Mutating a minibinder against a PNKP phosphatase domain

The binder covers a surface made largely of loops, with an aromatic patch beside a stretch rich in polar and charged side chains. This surface belongs to a polynucleotide kinase PNKP phosphatase domain-containing protein from Cytophagia. Every structure and binding effect described here is predicted by computation, not measured.

Target sequence: MNESETVRRASFTVVQNEALPRCVLVDIDGTVAQMQGRYPFDWHRVGEDLPKWPVVRTVKALKNAGYKIIFFSGRDEICRADSMAWLCNYFEWRTADFQLFMRPVQDQRKDSDVKLDLFNQHVYDQYFVELVIDDRQQVVDMWRRKLGLTCLQVDYGDF

Starting binder: DELGKLMNKQVKLQMEAREAVKNNAEKVKELIKAMKDLIKEYKRLKKDVEKAGGDDAEDKIEQIEWNIEFLEKYIEWLKKNYEKLKAAQ

The two are predicted to dock like this:
Amino acid sequence: MNESETVRRASFTVVQNEALPRCVLVDIDGTVAQMQGRYPFDWHRVGEDLPKWPVVRTVKALKNAGYKIIFFSGRDEICRADSMAWLCNYFEWRTADFQLFMRPVQDQRKDSDVKLDLFNQHVYDQYFVELVIDDRQQVVDMWRRKLGLTCLQVDYGDF
Amino acid sequence: DELGKLMNKQVKLQMEAREAVKNNAEKVKELIKAMKDLIKEYKRLKKDVEKAGGDDAEDKIEQIEWNIEFLEKYIEWLKKNYEKLKAAQ
Repeated sequence: MNESETVRRASFTVVQNEALPRCVLVDIDGTVAQMQGRYPFDWHRVGEDLPKWPVVRTVKALKNAGYKIIFFSGRDEICRADSMAWLCNYFEWRTADFQLFMRPVQDQRKDSDVKLDLFNQHVYDQYFVELVIDDRQQVVDMWRRKLGLTCLQVDYGDF
Repeated sequence: DELGKLMNKQVKLQMEAREAVKNNAEKVKELIKAMKDLIKEYKRLKKDVEKAGGDDAEDKIEQIEWNIEFLEKYIEWLKKNYEKLKAAQ
């Protein structure tokens, strides 16, 4: 493999500004929430999901340590209100205590493309990303390889 | 392009499916077939992209595989709704 091919395949490490507020990016489905028999596109049923408590408690500990918590979700924006209510309920937070960015309505792009766009729009040059918590391998690969961010991958359970 | 055309067709079928599951078992059955046919079109496109290659081939293949997986789950959902509609008759 020549050097130009290696560079083309290598992770791109995003340049981050140490002076910016530190954040943690957190996925919802399969990370803090477990679907209870709904299909991923059953947006009106997201309120039925149960929390994955070890992950929820971990995210709460990071919040208590002073990190800004920003949720990145492949869920369609149509379920924003239900997703916000779910997060506030199980984290025992107010809406002002965190941010939530979601897939545009009817956007059929793969999760990694959606989340890369959300990162570029809302996080890059506004926060210093300490780490990301996500479960889906395609997205984990994007965080690690395309952006060079530290990503803690949630284990596959009874997903 | 061809990928965009198939994705537009997918959105249209999904919209029709959400209406059909309310009360139209025969339409649900038709949509299951249409989505299976769309998966076949995606699989054919995937092979064409693999043969053609290029700088964006891997990204297109990932998108196609995402769409196929999504449709497979949608078909499962439609089959469950078909059974619910038939049971309610």

The 89-residue minibinder meets the target with its first and third helices. Mutations are always in the binder, and each design is built on and compared with the current lead, initially the starting binder.

Q: Does E69K+F70S favour or disfavour binding to the target?

A: It is predicted to do neither, and the lead stays. In the third helix, reversing the charge at 69 trades a salt bridge with target R136 for one with target D158. The small S70 gives up phenylalanine's contact with target F41, while binder R18 settles against target W43. Gains may offset losses, or these contacts may matter little.

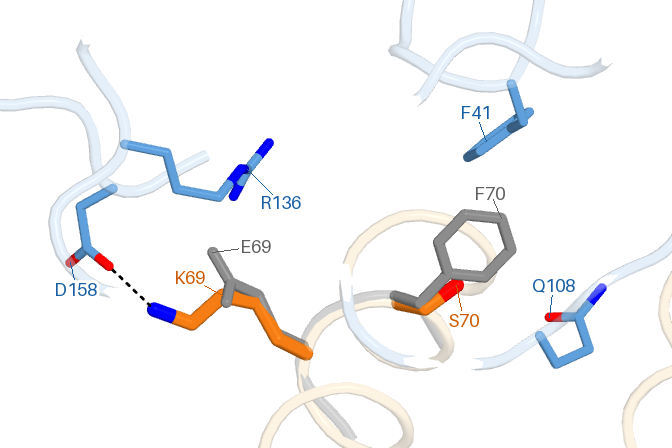
E69K+F70S near target F41, Q108, R136 and D158, with old side chains in grey, new ones in orange and target residues in blue. These views use one predicted model apiece and draw its polar contacts as dashes; the text goes by what most predictions agree on, which may be fewer bonds.

Q: Would Q63D be preferred over the current lead for engaging the target?

A: No, the lead is predicted to bind far better. Q63, in the third helix, hydrogen-bonds to the backbone of target Q108 and K110 and rests against target R109. The variant cannot be placed reliably, so its contacts are unknown. Aspartate is shorter and cannot donate a side-chain hydrogen bond, which plausibly makes it a poor partner for this backbone.

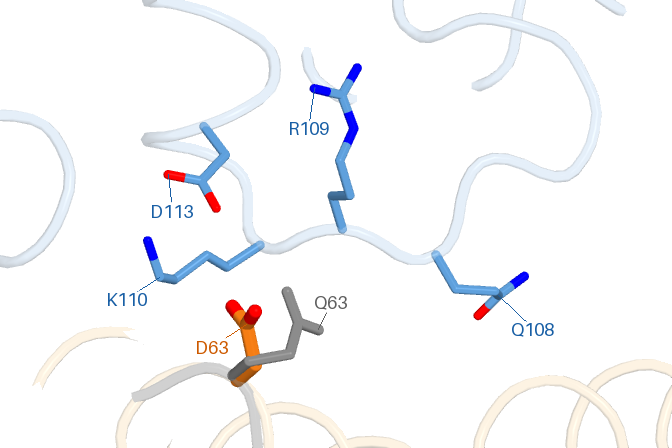
Q63D overlaid on the earlier design's pose, with target Q108, R109, K110 and D113.

Q: Assuming E62L+E69D were built, would it beat the current lead?

A: Probably not; it is expected to fall far short. E62 lies along target K110 and forms a salt bridge with it, while E69 pairs with target R136. Leucine removes the charge at 62 and aspartate shortens the reach at 69. No dependable binding arrangement emerges, and this design alone cannot divide the blame.

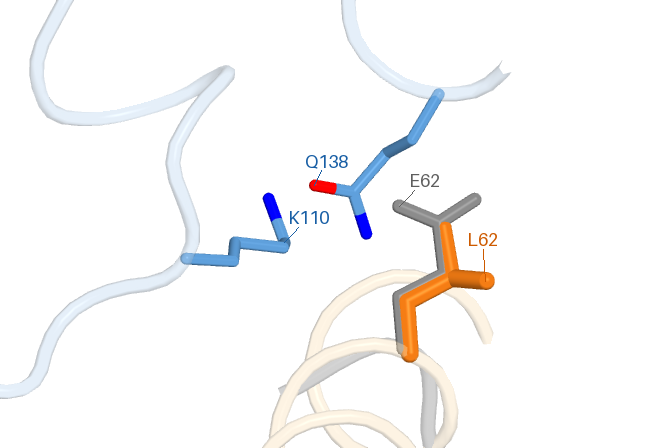
E62L overlaid on the earlier design's pose, with target K110 and Q138.

Q: Is V11G+F70Q favourable or unfavourable for binding?

A: It is predicted to be favourable, and becomes the current lead. In the first helix, V11 leaned on target Q108, whereas G11 uses its backbone to hydrogen-bond with target Q106. Q70 loses the contact with target F41, and binder N67 gains a hydrogen bond to the target's Q108 backbone. Removing bulk may let the helices seat more closely, though neither mutation can be credited alone.

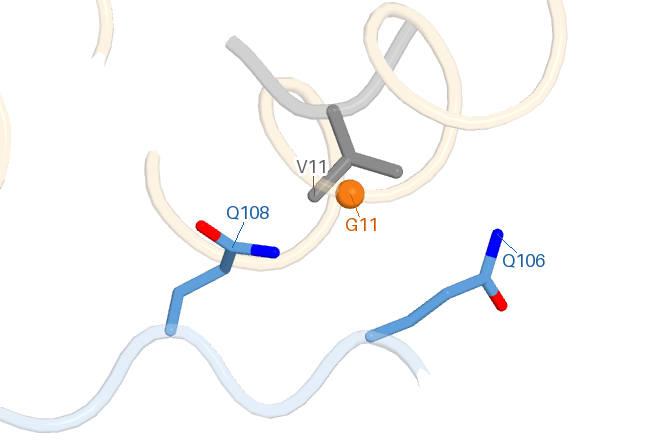
V11G beside target Q106 and Q108.

Q: Would G11I+W66Y engage the target better than the current lead?

A: No, its predicted binding is far weaker, and its position on the target is uncertain. Isoleucine puts a branched side chain where G11 approaches target Q106. Tyrosine shrinks the third-helix ring that lies against target K110, D111 and R136. Crowding at 11, lost coverage at 66 or both could be responsible.

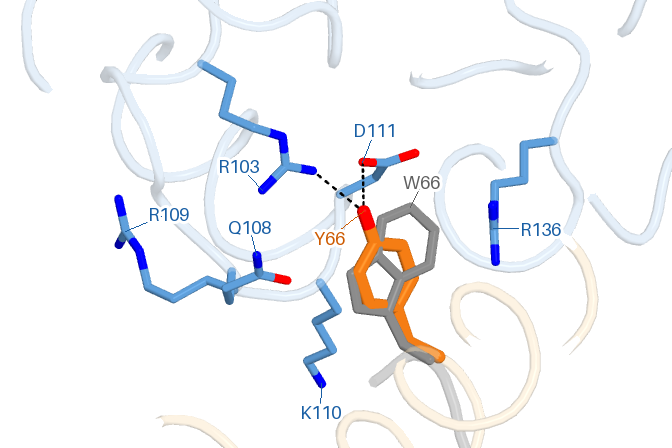
W66Y, from G11I+W66Y, among target R103, Q108, R109, K110, D111 and R136.

Q: If Q14R were built, would it outdo the current lead?

A: Probably not; it is modelled as much weaker. Q14, in the first helix, hydrogen-bonds to target Q108, which arginine only grazes. The binder shifts, separating its M7, M15 and Q63 from their packing partners, target R109, Q106 and K110 respectively. A long, positive side chain may fit badly beside this already basic loop.

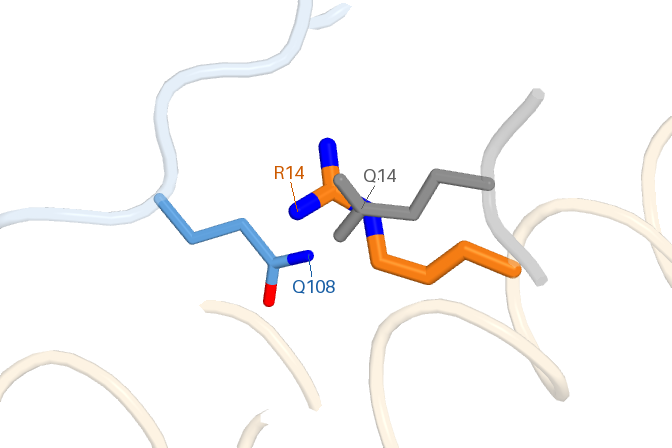
Q14R beside target Q108.

Q: Does W66Y by itself favour or disfavour binding?

A: It disfavours predicted binding. Tyrosine hydrogen-bonds to target R103 and lies against target R109 and K110, but lacks tryptophan's contacts with target D111 and R136. The broader ring seems to cover these long side chains better. The loss is milder than with G11I+W66Y on the same lead, implying that isoleucine at 11 adds a penalty there.

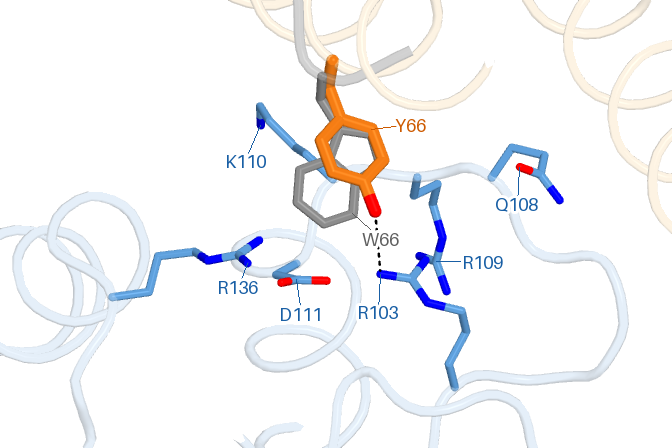
W66Y with target R103, Q108, R109, K110, D111 and R136.

Q: Would Q10S be preferred over the current lead?

A: Yes, it is predicted to bind better, and it takes over as the lead. Glutamine and serine at this first-helix position both merely brush target Q108, so the contacts do not explain the gain.

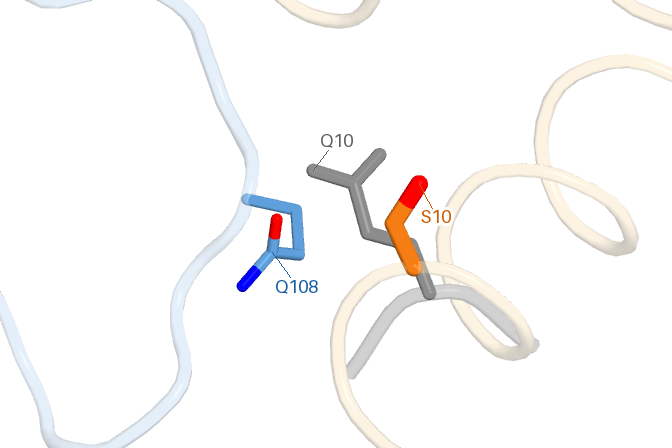
Q10S near target Q108.

Q: Assuming E69V were built, would it beat the current lead?

A: Probably not; the two are predicted to be about even, so the lead stays. Valine drops the salt bridge with target R136 and finds no lasting partner, while binder K80 gains a hydrogen bond and packing with target Y39. As with E69K+F70S, the R136 pairing looks dispensable, perhaps because exposed charges are well satisfied by water.

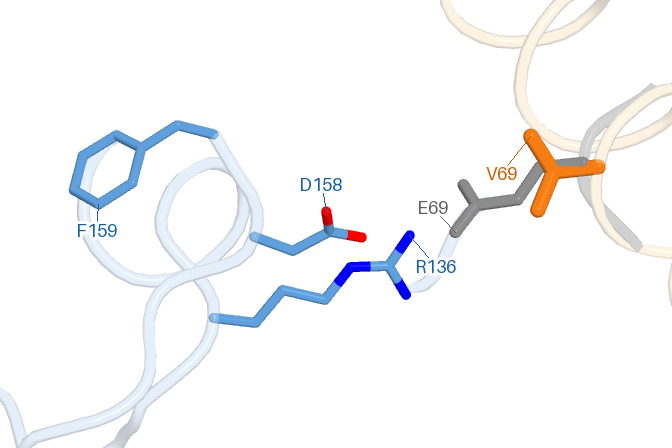
E69V near target R136, D158 and F159.

Q: Does Q14I+W66Y help or hinder binding?

A: It is predicted to hinder it. Isoleucine cannot make Q14's hydrogen bond to target Q108. In this lead W66 rests on target R103, Q108, R109 and K110; tyrosine stays near them, hydrogen-bonding to R103. Added hydrogen bonds from binder G11 to target Q106 and binder K80 to target Y39 do not rescue the design. W66Y was already costly alone, so the share due to Q14I is unclear.

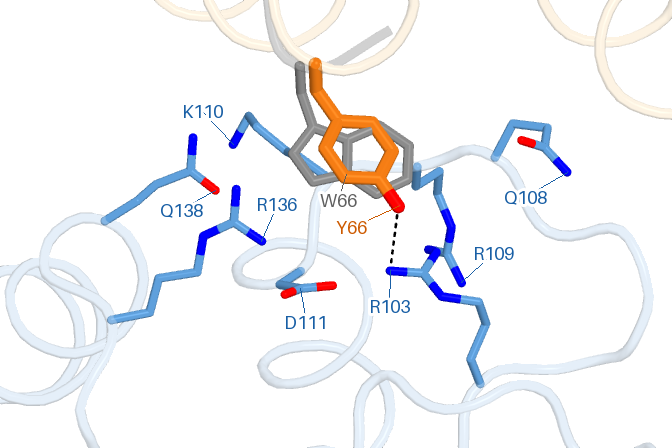
W66Y, from Q14I+W66Y, with target R103, Q108, R109, K110, D111, R136 and Q138.

Q: Would Q63N be a better choice than the current lead?

A: No, the lead has the stronger predicted binding. Asparagine keeps the hydrogen bond to the target's K110 backbone and adds one to target D113, but lets go of target Q108 and R109. Binder E69 loses its salt bridge, while binder K80 gains a hydrogen bond to target Y39. Since the amide remains, glutamine's extra length appears to matter.

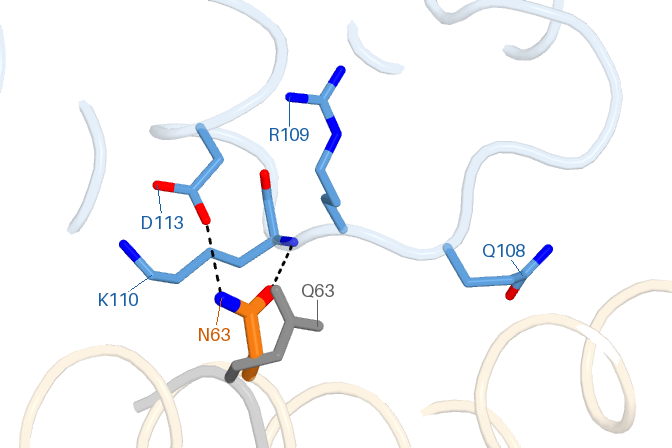
Q63N with target Q108, R109, K110 and D113.

Q: Were E62D+Q63D built, would it surpass the current lead?

A: Probably not; its computed binding is far poorer. D62 preserves the packing and salt bridge with target K110. D63 still bonds to that residue's backbone, but loses target Q108 and R109 and brings negative charge near target D113. Binder W66 slides off target R103, Q108 and R109 onto R136. Given the earlier Q63D result, position 63 is the likelier cause.

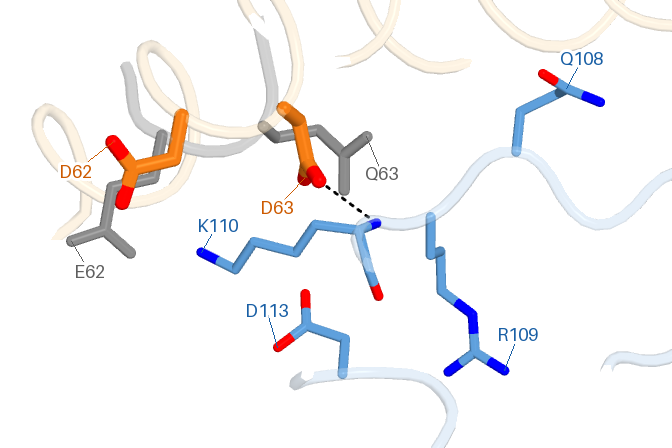
E62D+Q63D with target Q108, R109, K110 and D113.

Q: Does K73M+E76D favour or disfavour binding?

A: It favours predicted binding, and becomes the current lead. Both positions sit late in the third helix, facing the aromatic patch. K73 touched target P40 and F41, and methionine keeps only P40. D76 stays against target Y39 and adds a hydrogen bond to it, as does binder K80, while binder W77 loses its bond to target D42. An uncharged neighbour may suit the proline, and the shorter acid may meet the tyrosine better, but their effects are not separated.

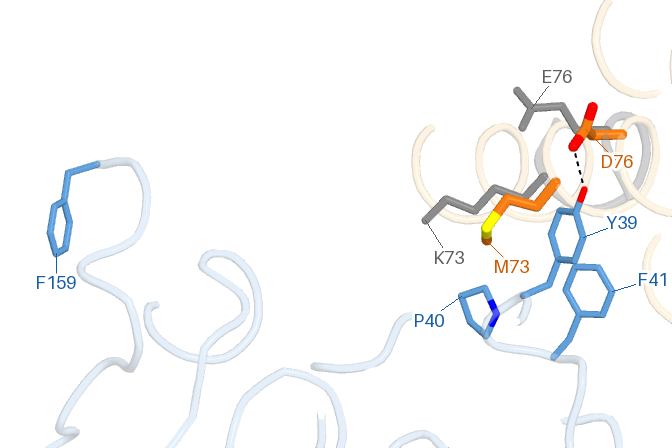
K73M+E76D with target Y39, P40, F41 and F159.

Q: Would E69D+W77F be preferred over the current lead?

A: No; neither is predicted to bind better, and the lead is kept. D69 no longer reaches target R136, and binder R18 loses its hydrogen bond to the target's F41 backbone. Like tryptophan, F77 nestles against target Y39 and F41, so a smaller ring seems adequate. The tolerance of E69D here also points to E62L as the trouble in E62L+E69D, although the leads differ.

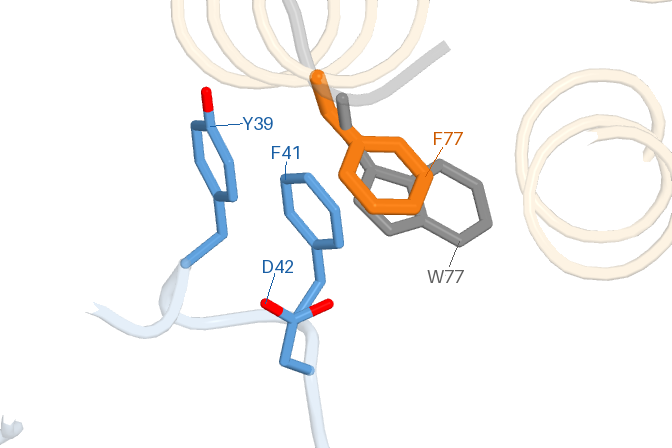
W77F with target Y39, F41 and D42.

Q: Assuming D55E were built, would it beat the current lead?

A: Probably not; they are expected to be level, so nothing is carried forward. Position 55 lies in a binder loop, where neither acid makes a persistent contact with the target.

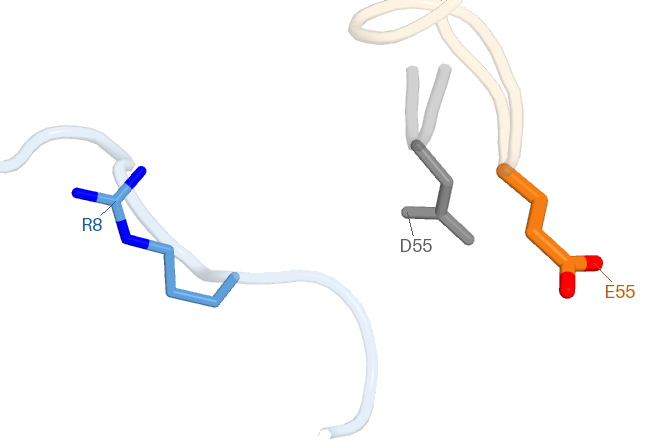
D55E with target R8.

Q: Is Q14L+Q63E good or bad for binding?

A: It is predicted to weaken binding. Leucine forfeits the hydrogen bond to target Q108. Glutamate holds on to target K110, but loses target Q108 and R109 and sits near the like charge of target D113. Binder M7 leaves the loop and binder E62 loses its salt bridge, although binder W66 gains a bond to the target's Q108 backbone. Either mutation could contribute.

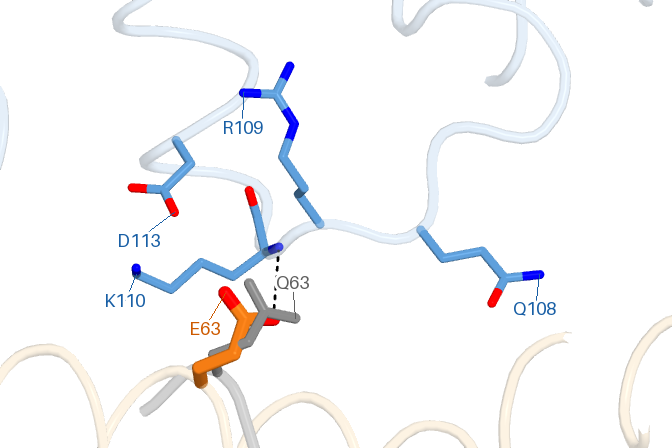
Q63E, from Q14L+Q63E, with target Q108, R109, K110 and D113.

Q: Would Q63E+M73G be chosen over the current lead?

A: No, the lead is predicted to bind better. E63 stays against target R109 and K110 but again approaches target D113, and both it and binder N67 lose their bonds to the target's Q108 backbone. Binder W66 gains one to the target's R109 backbone. Glycine abandons target P40, only skims target Y39 and F41, and may loosen the helix. The causes are not separable, but glutamate appears to supply glutamine's length without its hydrogen-bond donor.

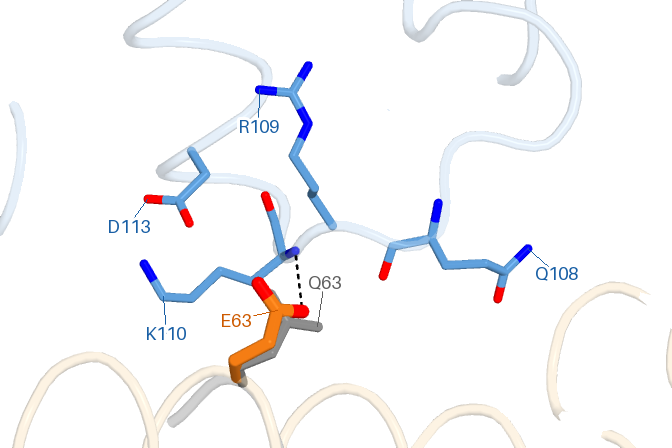
Q63E, from Q63E+M73G, with target Q108, R109, K110 and D113.

The best design overall carries Q10S+V11G+F70Q+K73M+E76D. It is predicted to bind far better than the starting binder, with a confidently modelled interface.

Final binder: DELGKLMNKSGKLQMEAREAVKNNAEKVKELIKAMKDLIKEYKRLKKDVEKAGGDDAEDKIEQIEWNIEQLEMYIDWLKKNYEKLKAAQ

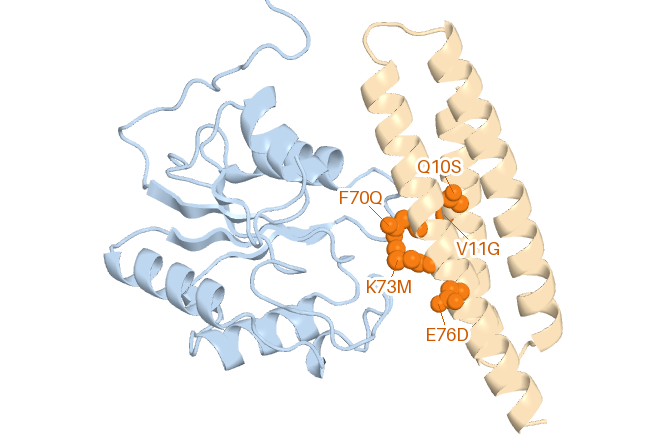
The final complex, with the target in pale blue, the binder in pale orange and side chains that differ from the start as orange spheres.

At the target's Q108 to K110 loop, the predictions favour glutamine at binder position 63 to meet the backbone, tryptophan at 66 for broad coverage, and glutamine at 14 to hydrogen-bond with target Q108. An acid at 62 probably helps by pairing with target K110, and binder M7, D59 and N67 add untested support. Small residues are preferred at 10 and apparently at 11. At the target's Y39, P40 and F41 patch, the predictions favour M73 together with D76 and accept either tryptophan or phenylalanine at 77, with binder R18, Y74 and K80 completing the contact. Positions 55, 69 and 70 look permissive.

The predictions argue against a shorter or acidic side chain at 63, arginine at 14, tyrosine at 66 and isoleucine at 11. Leucine at 62, hydrophobic residues at 14 and glycine at 73 are also suspect, though each appears only alongside another mutation.